# Recognition of a PemK/MazF family toxin by a nanobody

Target, a type II toxin-antitoxin system PemK/MazF family toxin from Treponema primitia: MKPFDIFVAYISWKTGGKRRPVLMISTGDNNGPTASAAYGFGITTQYANKSETIKAKYYKIVDWKLAGLEKQSYVDTVRLLKLPPDVVSKAKPIGKLTQEDIEFLIAFLEK

Starting nanobody: DVQLQASGGGSVQAGGSLRLSCVASQNILTRYVMGWYRQVPGSQRERVALIGRRTIMYAGSVEGRFTISRDNAKNSIYLQMNNLKPEDSAVYYCRAIRDDSYWGQGTQVTVSS

The site comprised the target's helical residues Gln99, Glu100, Glu103, Phe104, Ile106, Ala107, Phe108 and Glu110, together with Val62 and Asp63 in a loop. It thus combined acidic side chains with a hydrophobic patch. The binder met it with all three CDRs and with framework Arg47, which paired with target Glu110. Residues are numbered sequentially along each chain, not by an antibody convention. All structures and binding effects described here came from calculation, not experiment.

## 1. Positions 55 and 97

The first mutant had serine in place of both Thr55 (CDR2) and Ile97 (CDR3). Thr55 had hydrogen-bonded to target Glu100 and rested against Val62 and Phe104; Ile97 had lain against target Glu103. Predicted engagement of the target intensified, and both substitutions were carried forward.

Ser55 gave up Val62 but kept the other contacts, while Ser97 added a hydrogen bond to Glu103. Small hydroxyl groups plausibly suited these carboxylates, although neither substitution could be credited separately.

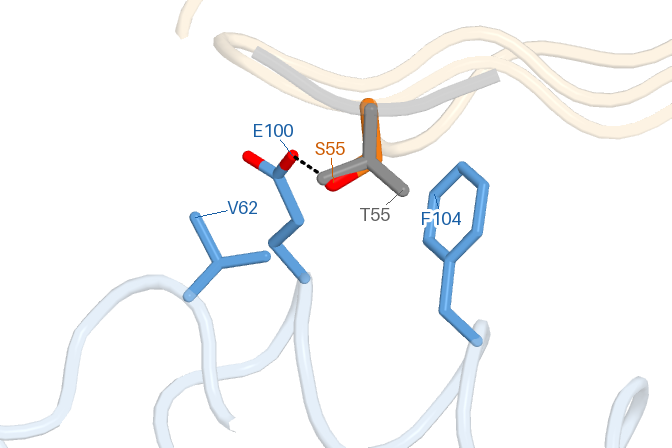
Serine in place of Thr55 near target Val62, Glu100 and Phe104, with the old side chain gray, the new one orange and target residues blue. These views use one predicted model apiece and draw its polar contacts as dashes; the text counts only contacts that most of the models share.

## 2. Position 54

Tryptophan was put in place of Arg54, a CDR2 residue that touched target Val62, formed a salt bridge with Asp63 and bonded through its backbone to Glu100. Computed affinity stood below that of the best design so far.

Trp54 retained Val62 and the backbone bond, leaned on Glu100 and hydrogen-bonded to Asp63; binder Ser97 gained a bond to target Gln99. A bulky, rigid ring probably suited this acidic edge less well than a flexible chain.

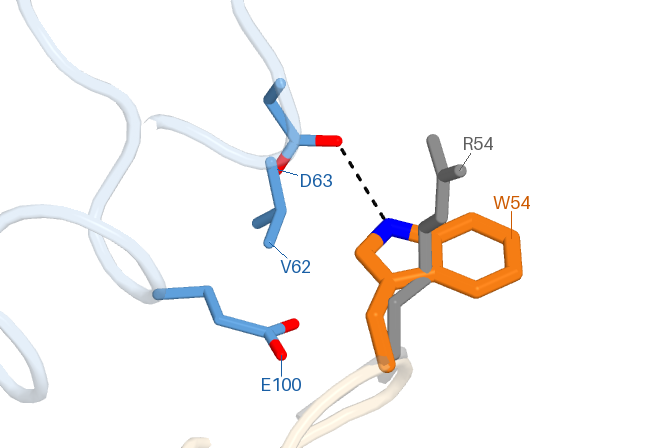
Tryptophan in place of Arg54, with target Val62, Asp63 and Glu100.

## 3. Positions 33 and 53

This mutant carried asparagine in place of Val33 (CDR1) and glutamate in place of Arg53 (CDR2). Val33 had nestled against target Glu100, Glu103 and Phe104, while Arg53 paired with Asp63 and made a backbone bond to Glu100. The substitutions likely made a much looser binder.

Asn33 hydrogen-bonded to target Gln99 and Glu103 but left Phe104. Glu53 lost the salt bridge and brought negative charge near Glu100. Repulsion and lost hydrophobic packing may both have contributed.

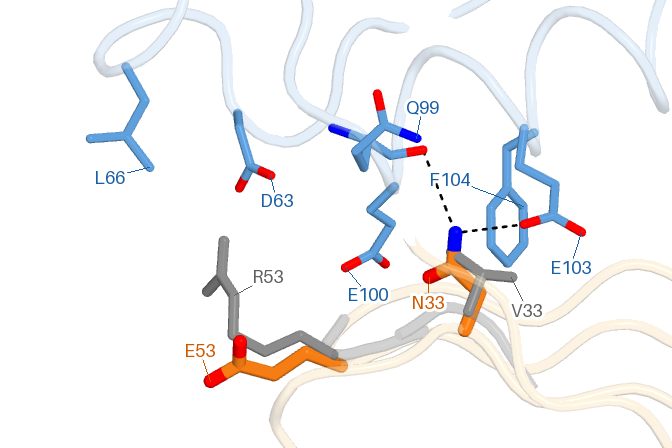
Asparagine in place of Val33 and glutamate in place of Arg53, with target Asp63, Glu100, Glu103 and Phe104.

## 4. Positions 52 and 98

Leucine stood in place of Gly52 (CDR2), which had grazed target Glu100 and Phe104, and glutamine in place of Arg98 (CDR3), which had touched target Gln99 and bonded to it through the backbone. Modelled engagement waned sharply.

No reliable binding arrangement emerged. Leucine may have crowded the target helix, but the two effects could not be separated.

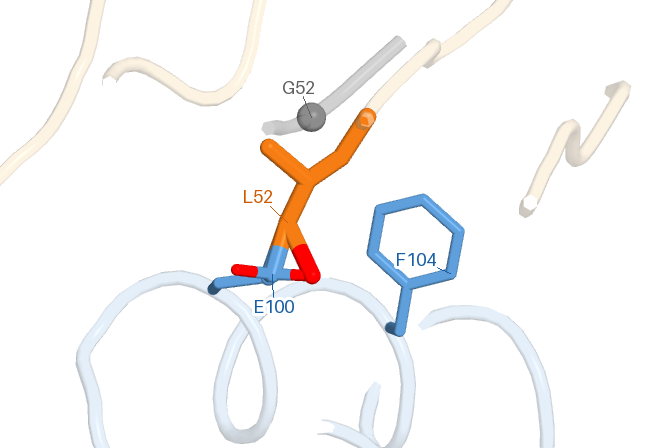
Leucine in place of Gly52, with target Glu100 and Phe104.

## 5. Positions 52 and 99

Alanine in place of Gly52, beside target Glu100 and Phe104, was combined with asparagine in place of the binder's CDR3 Asp99, which had only brushed target Gln99. Predicted affinity stood far below that of the best design so far.

The complex could not be modelled with confidence. If position 52 was responsible, even a methyl group was too much.

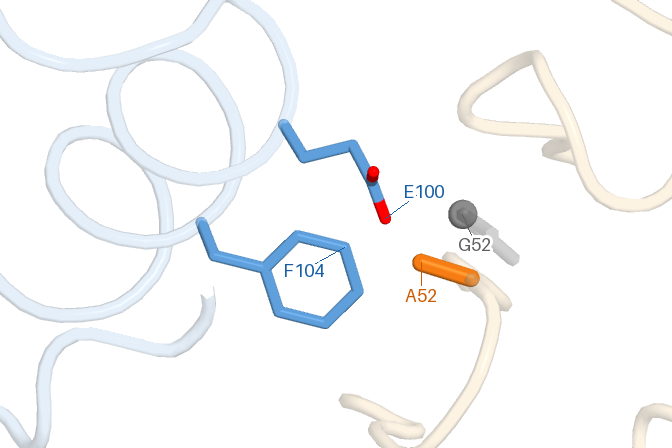
Alanine in place of Gly52, with target Glu100 and Phe104.

## 6. Positions 51 and 52

Glutamate was placed in CDR2 in place of both Ile51 and Gly52. Each had lightly touched target Phe104, and the glycine also Glu100. The pair likely loosened binding greatly.

The mutant found no dependable placement. Added bulk and negative charge were presumably unwelcome beside an acidic helix.

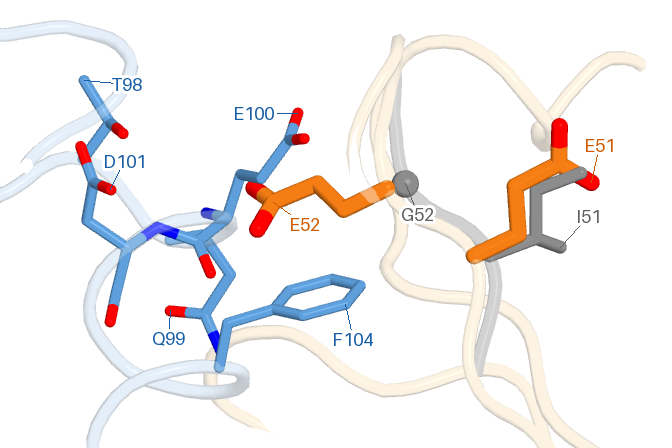
Glutamate in place of Ile51 and Gly52, overlaid on the earlier design's pose, with target Glu100, Asp101 and Phe104.

## 7. Positions 33 and 50

This mutant had arginine in place of Val33 and phenylalanine in place of Leu50 (CDR2). Both original residues had pressed on target Phe104, and Val33 also on Glu100 and Glu103. Computed engagement fell steeply.

Its position on the target was uncertain. Larger side chains may have overfilled the space around Phe104, despite arginine's complementary charge.

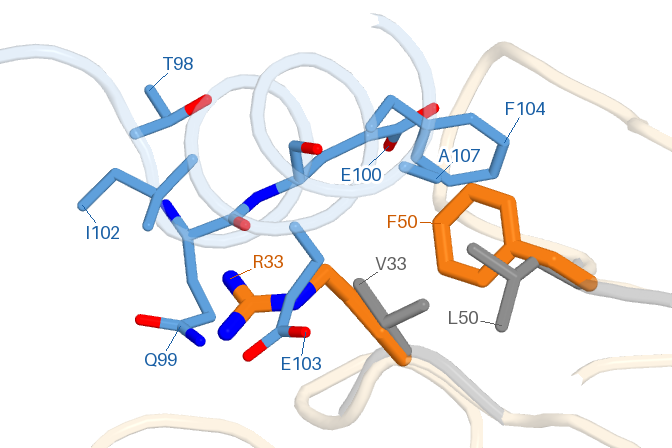
Arginine in place of Val33 and phenylalanine in place of Leu50, overlaid on the earlier design's pose, with target Glu100, Glu103 and Phe104.

## 8. Positions 55 and 98

Glycine in place of Ser55 accompanied glutamine in place of Arg98. The serine had engaged target Glu100 and Phe104, and the arginine target Gln99. Expected affinity stood far below that of the best design so far.

Gly55 no longer bonded to Glu100 and scarcely reached Phe104, while Gln98 only skimmed Gln99. Losing the serine's hydrogen bonds was a plausible cause, though glutamine may have shared in it.

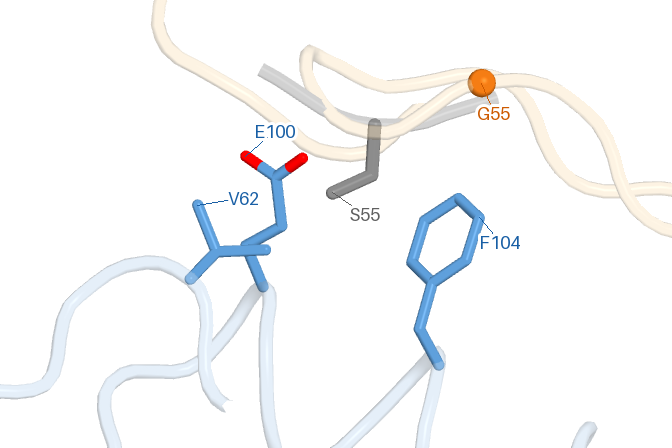
Glycine in place of Ser55, with target Val62, Glu100 and Phe104.

## 9. Positions 52 and 54

Isoleucine was put in place of Gly52, next to target Glu100 and Phe104, and histidine in place of Arg54, which had contacted target Val62, Asp63 and Glu100. These substitutions likely made the binder much looser.

No convincing complex was obtained. Crowding at 52 and a ring at 54 were both possible reasons.

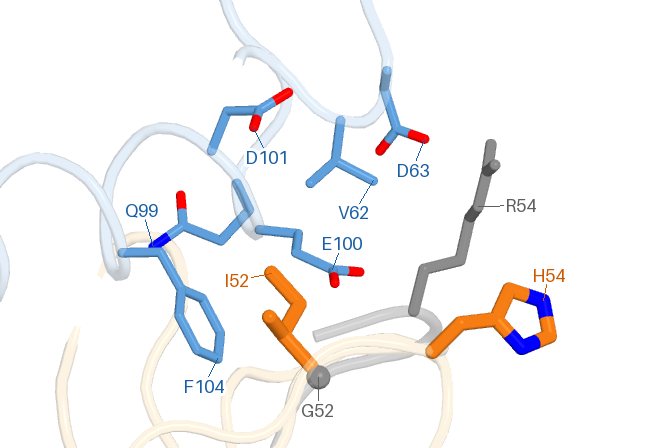
Isoleucine in place of Gly52 and histidine in place of Arg54, overlaid on the earlier design's pose, with target Asp63, Glu100 and Phe104.

## 10. Positions 53 and 56

Asparagine stood in place of Arg53, the partner of target Asp63 and Glu100, and lysine in place of Ile56, a CDR2 residue in faint contact with target Phe104. Predicted engagement persisted essentially unchanged, and neither substitution was kept.

Asn53 lost the salt bridge but preserved the backbone bond to Glu100; Lys56 remained peripheral. The bridge seemed dispensable, unless the lysine's charge compensated.

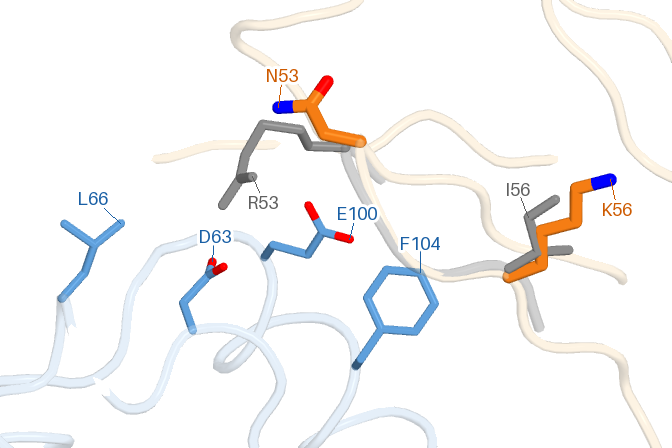
Asparagine in place of Arg53 and lysine in place of Ile56, with target Asp63, Glu100 and Phe104.

## 11. Positions 54 and 98

This mutant bore glutamine in place of Arg54, which had engaged target Val62, Asp63 and Glu100, and isoleucine in place of Arg98, beside target Gln99. Computed affinity stood about level with that of the best design so far, which was retained.

Both backbone bonds and the Val62 contact survived, and binder Ser97 gained a bond to Gln99. The Asp63 salt bridge disappeared, suggesting that it was not essential.

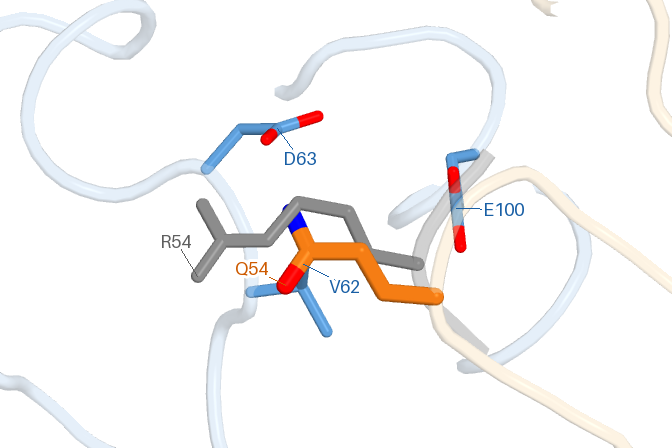
Glutamine in place of Arg54, with target Val62, Asp63 and Glu100.

## 12. Position 50

Alanine was put in place of Leu50, which had rested on target Phe104. The substitution likely made a far looser binder.

Ala50 hardly reached the ring. As this was the only change, it pointed to hydrophobic packing against Phe104 as a mainstay of the interface.

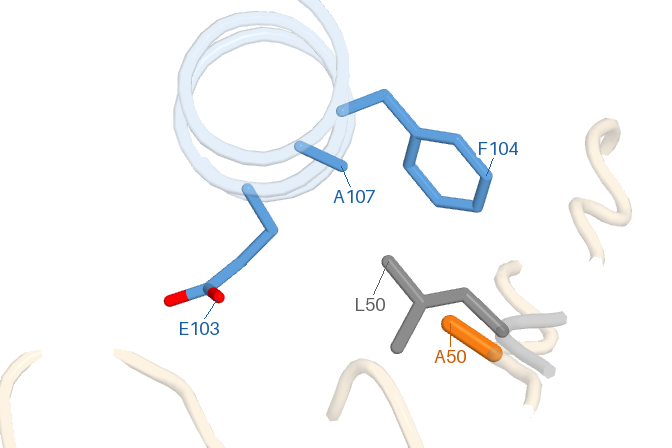
Alanine in place of Leu50, with target Glu103, Phe104 and Ala107.

## 13. Position 54

Lysine was put in place of Arg54, at its contacts with target Val62, Asp63 and Glu100. Modelled engagement intensified, and this mutant became the best design so far.

Lys54 reproduced the packing, salt bridge and backbone bond, so the contacts did not explain the gain. Its slimmer charged end may simply have fitted better.

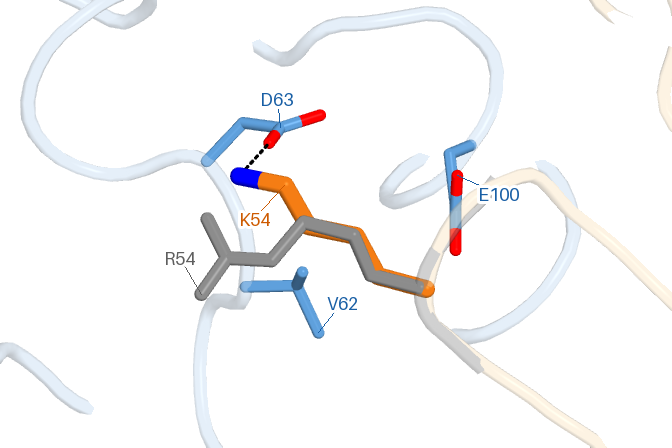
Lysine in place of Arg54, with target Val62, Asp63 and Glu100.

## 14. Positions 53 and 55

Lysine in place of Arg53 was paired with tyrosine in place of Ser55. Both original residues had bonded to target Glu100; the arginine also met Asp63, and the serine Phe104. Predicted affinity stood below that of the best design so far.

Lys53 kept the arginine's bonds. Tyr55 held Phe104 and reached target Tyr59, Lys60 and Val62, but abandoned Glu100. Binder Lys54 lost its salt bridge and Arg98 its backbone bond, suggesting that the large ring had disturbed the fit.

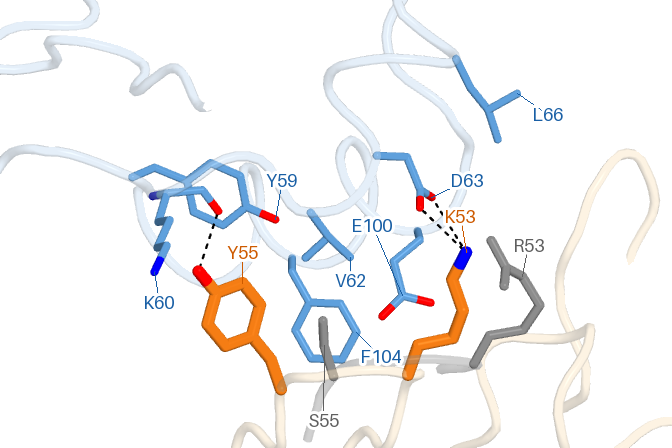
Lysine in place of Arg53 and tyrosine in place of Ser55, with target Tyr59, Lys60, Asp63, Glu100 and Phe104.

## 15. Positions 52 and 55

This mutant had phenylalanine in place of Gly52 and histidine in place of Ser55, both positions facing target Glu100 and Phe104. The changes likely left the binder much looser.

No trustworthy binding mode was found, perhaps because rings could not fit where such small residues had been.

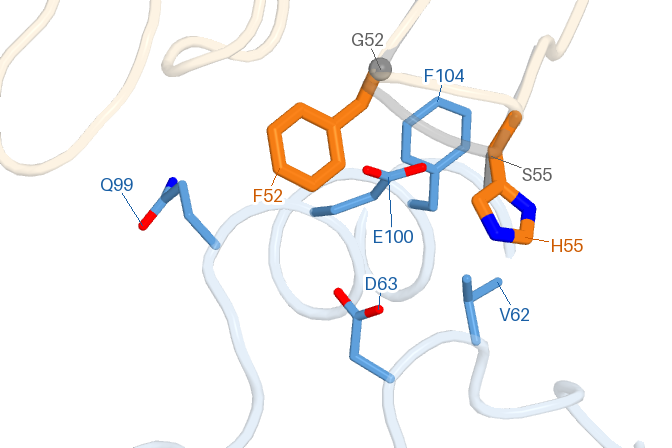
Phenylalanine in place of Gly52 and histidine in place of Ser55, overlaid on the earlier design's pose, with target Val62, Glu100 and Phe104.

## 16. Positions 30 and 98

Glutamate stood in place of Thr30, a CDR1 residue without persistent target contact, and glycine in place of Arg98, which had bonded to target Gln99. Predicted engagement intensified, and both substitutions were carried forward.

Glu30 made no lasting contact either, and Gly98 merely grazed Gln99. The contacts offered no explanation, and the gain could be assigned to neither substitution alone.

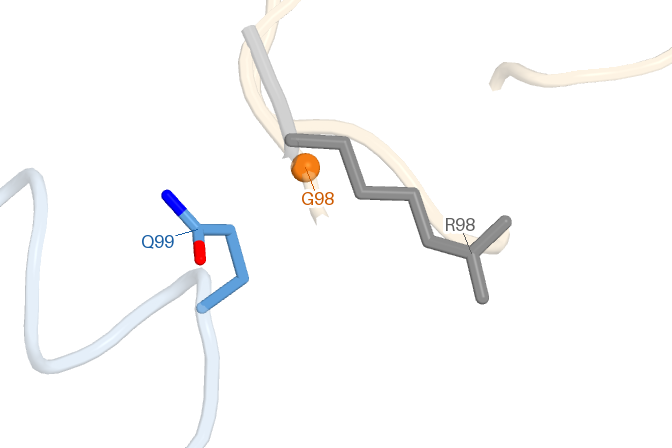
Glycine in place of Arg98, with target Gln99.

## 17. Positions 52 and 57

Serine in place of Gly52, near target Glu100 and Phe104, accompanied isoleucine in place of Met57, a CDR2 residue lying on target Phe104 and Ala107. Computed affinity stood far below that of the best design so far.

Ser52 hydrogen-bonded to Glu100 and met Phe104, and Ile57 extended its contacts to target Phe108 and Lys111. However, binder residues 53, 54 and 55 all lost their backbone bonds to Glu100. A side chain at 52 may have displaced the carboxylate from this loop.

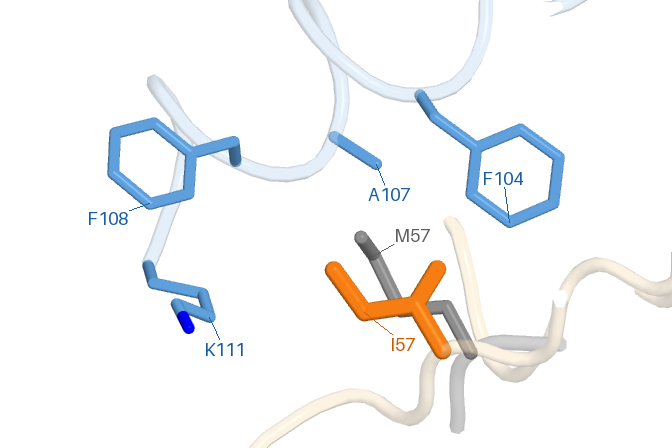
Isoleucine in place of Met57, with target Phe104, Ala107, Phe108 and Lys111.

## The resulting design

The best design overall was mutant 16, carrying Glu30, Lys54, Ser55, Ser97 and Gly98. It was predicted to bind far better than the starting nanobody, with moderate confidence in the modelled interface.

Final sequence: DVQLQASGGGSVQAGGSLRLSCVASQNILERYVMGWYRQVPGSQRERVALIGRKSIMYAGSVEGRFTISRDNAKNSIYLQMNNLKPEDSAVYYCRASGDDSYWGQGTQVTVSS

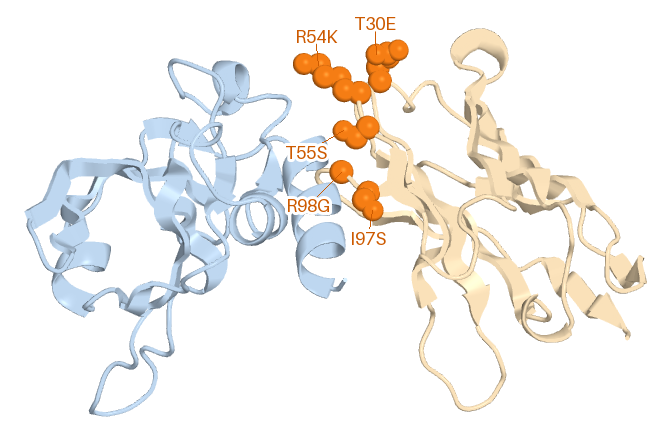
The final complex, with the target pale blue, the binder pale orange and side chains differing from the start as orange spheres.

## What the target asked of a binder

The predictions favored a CDR2 loop that held target Glu100 through the backbone of residues 53 to 55, aided by a small hydroxyl side chain at 55. Glycine appeared necessary at binder position 52: every mutant replacing it fared far worse, although each also carried a second substitution.

Target Phe104 was best served by aliphatic side chains, namely the binder's Val33, Leu50 and Met57, with the clearest evidence for Leu50. Around this core, binder Arg47 met target Glu110, Arg53 met Asp63 and Glu100, and Lys54 met Asp63. Lysine was preferred at 54, though neutral amides at 53 or 54 were tolerated in paired substitutions. In CDR3, the favored design set Ser97 against target Glu103 and needed no side chain at 98.

The predictions argued against shortening Leu50, placing rings at 54 or 55, bringing negative charge near target Glu100, and adding contacts at the expense of the backbone bonds to that glutamate.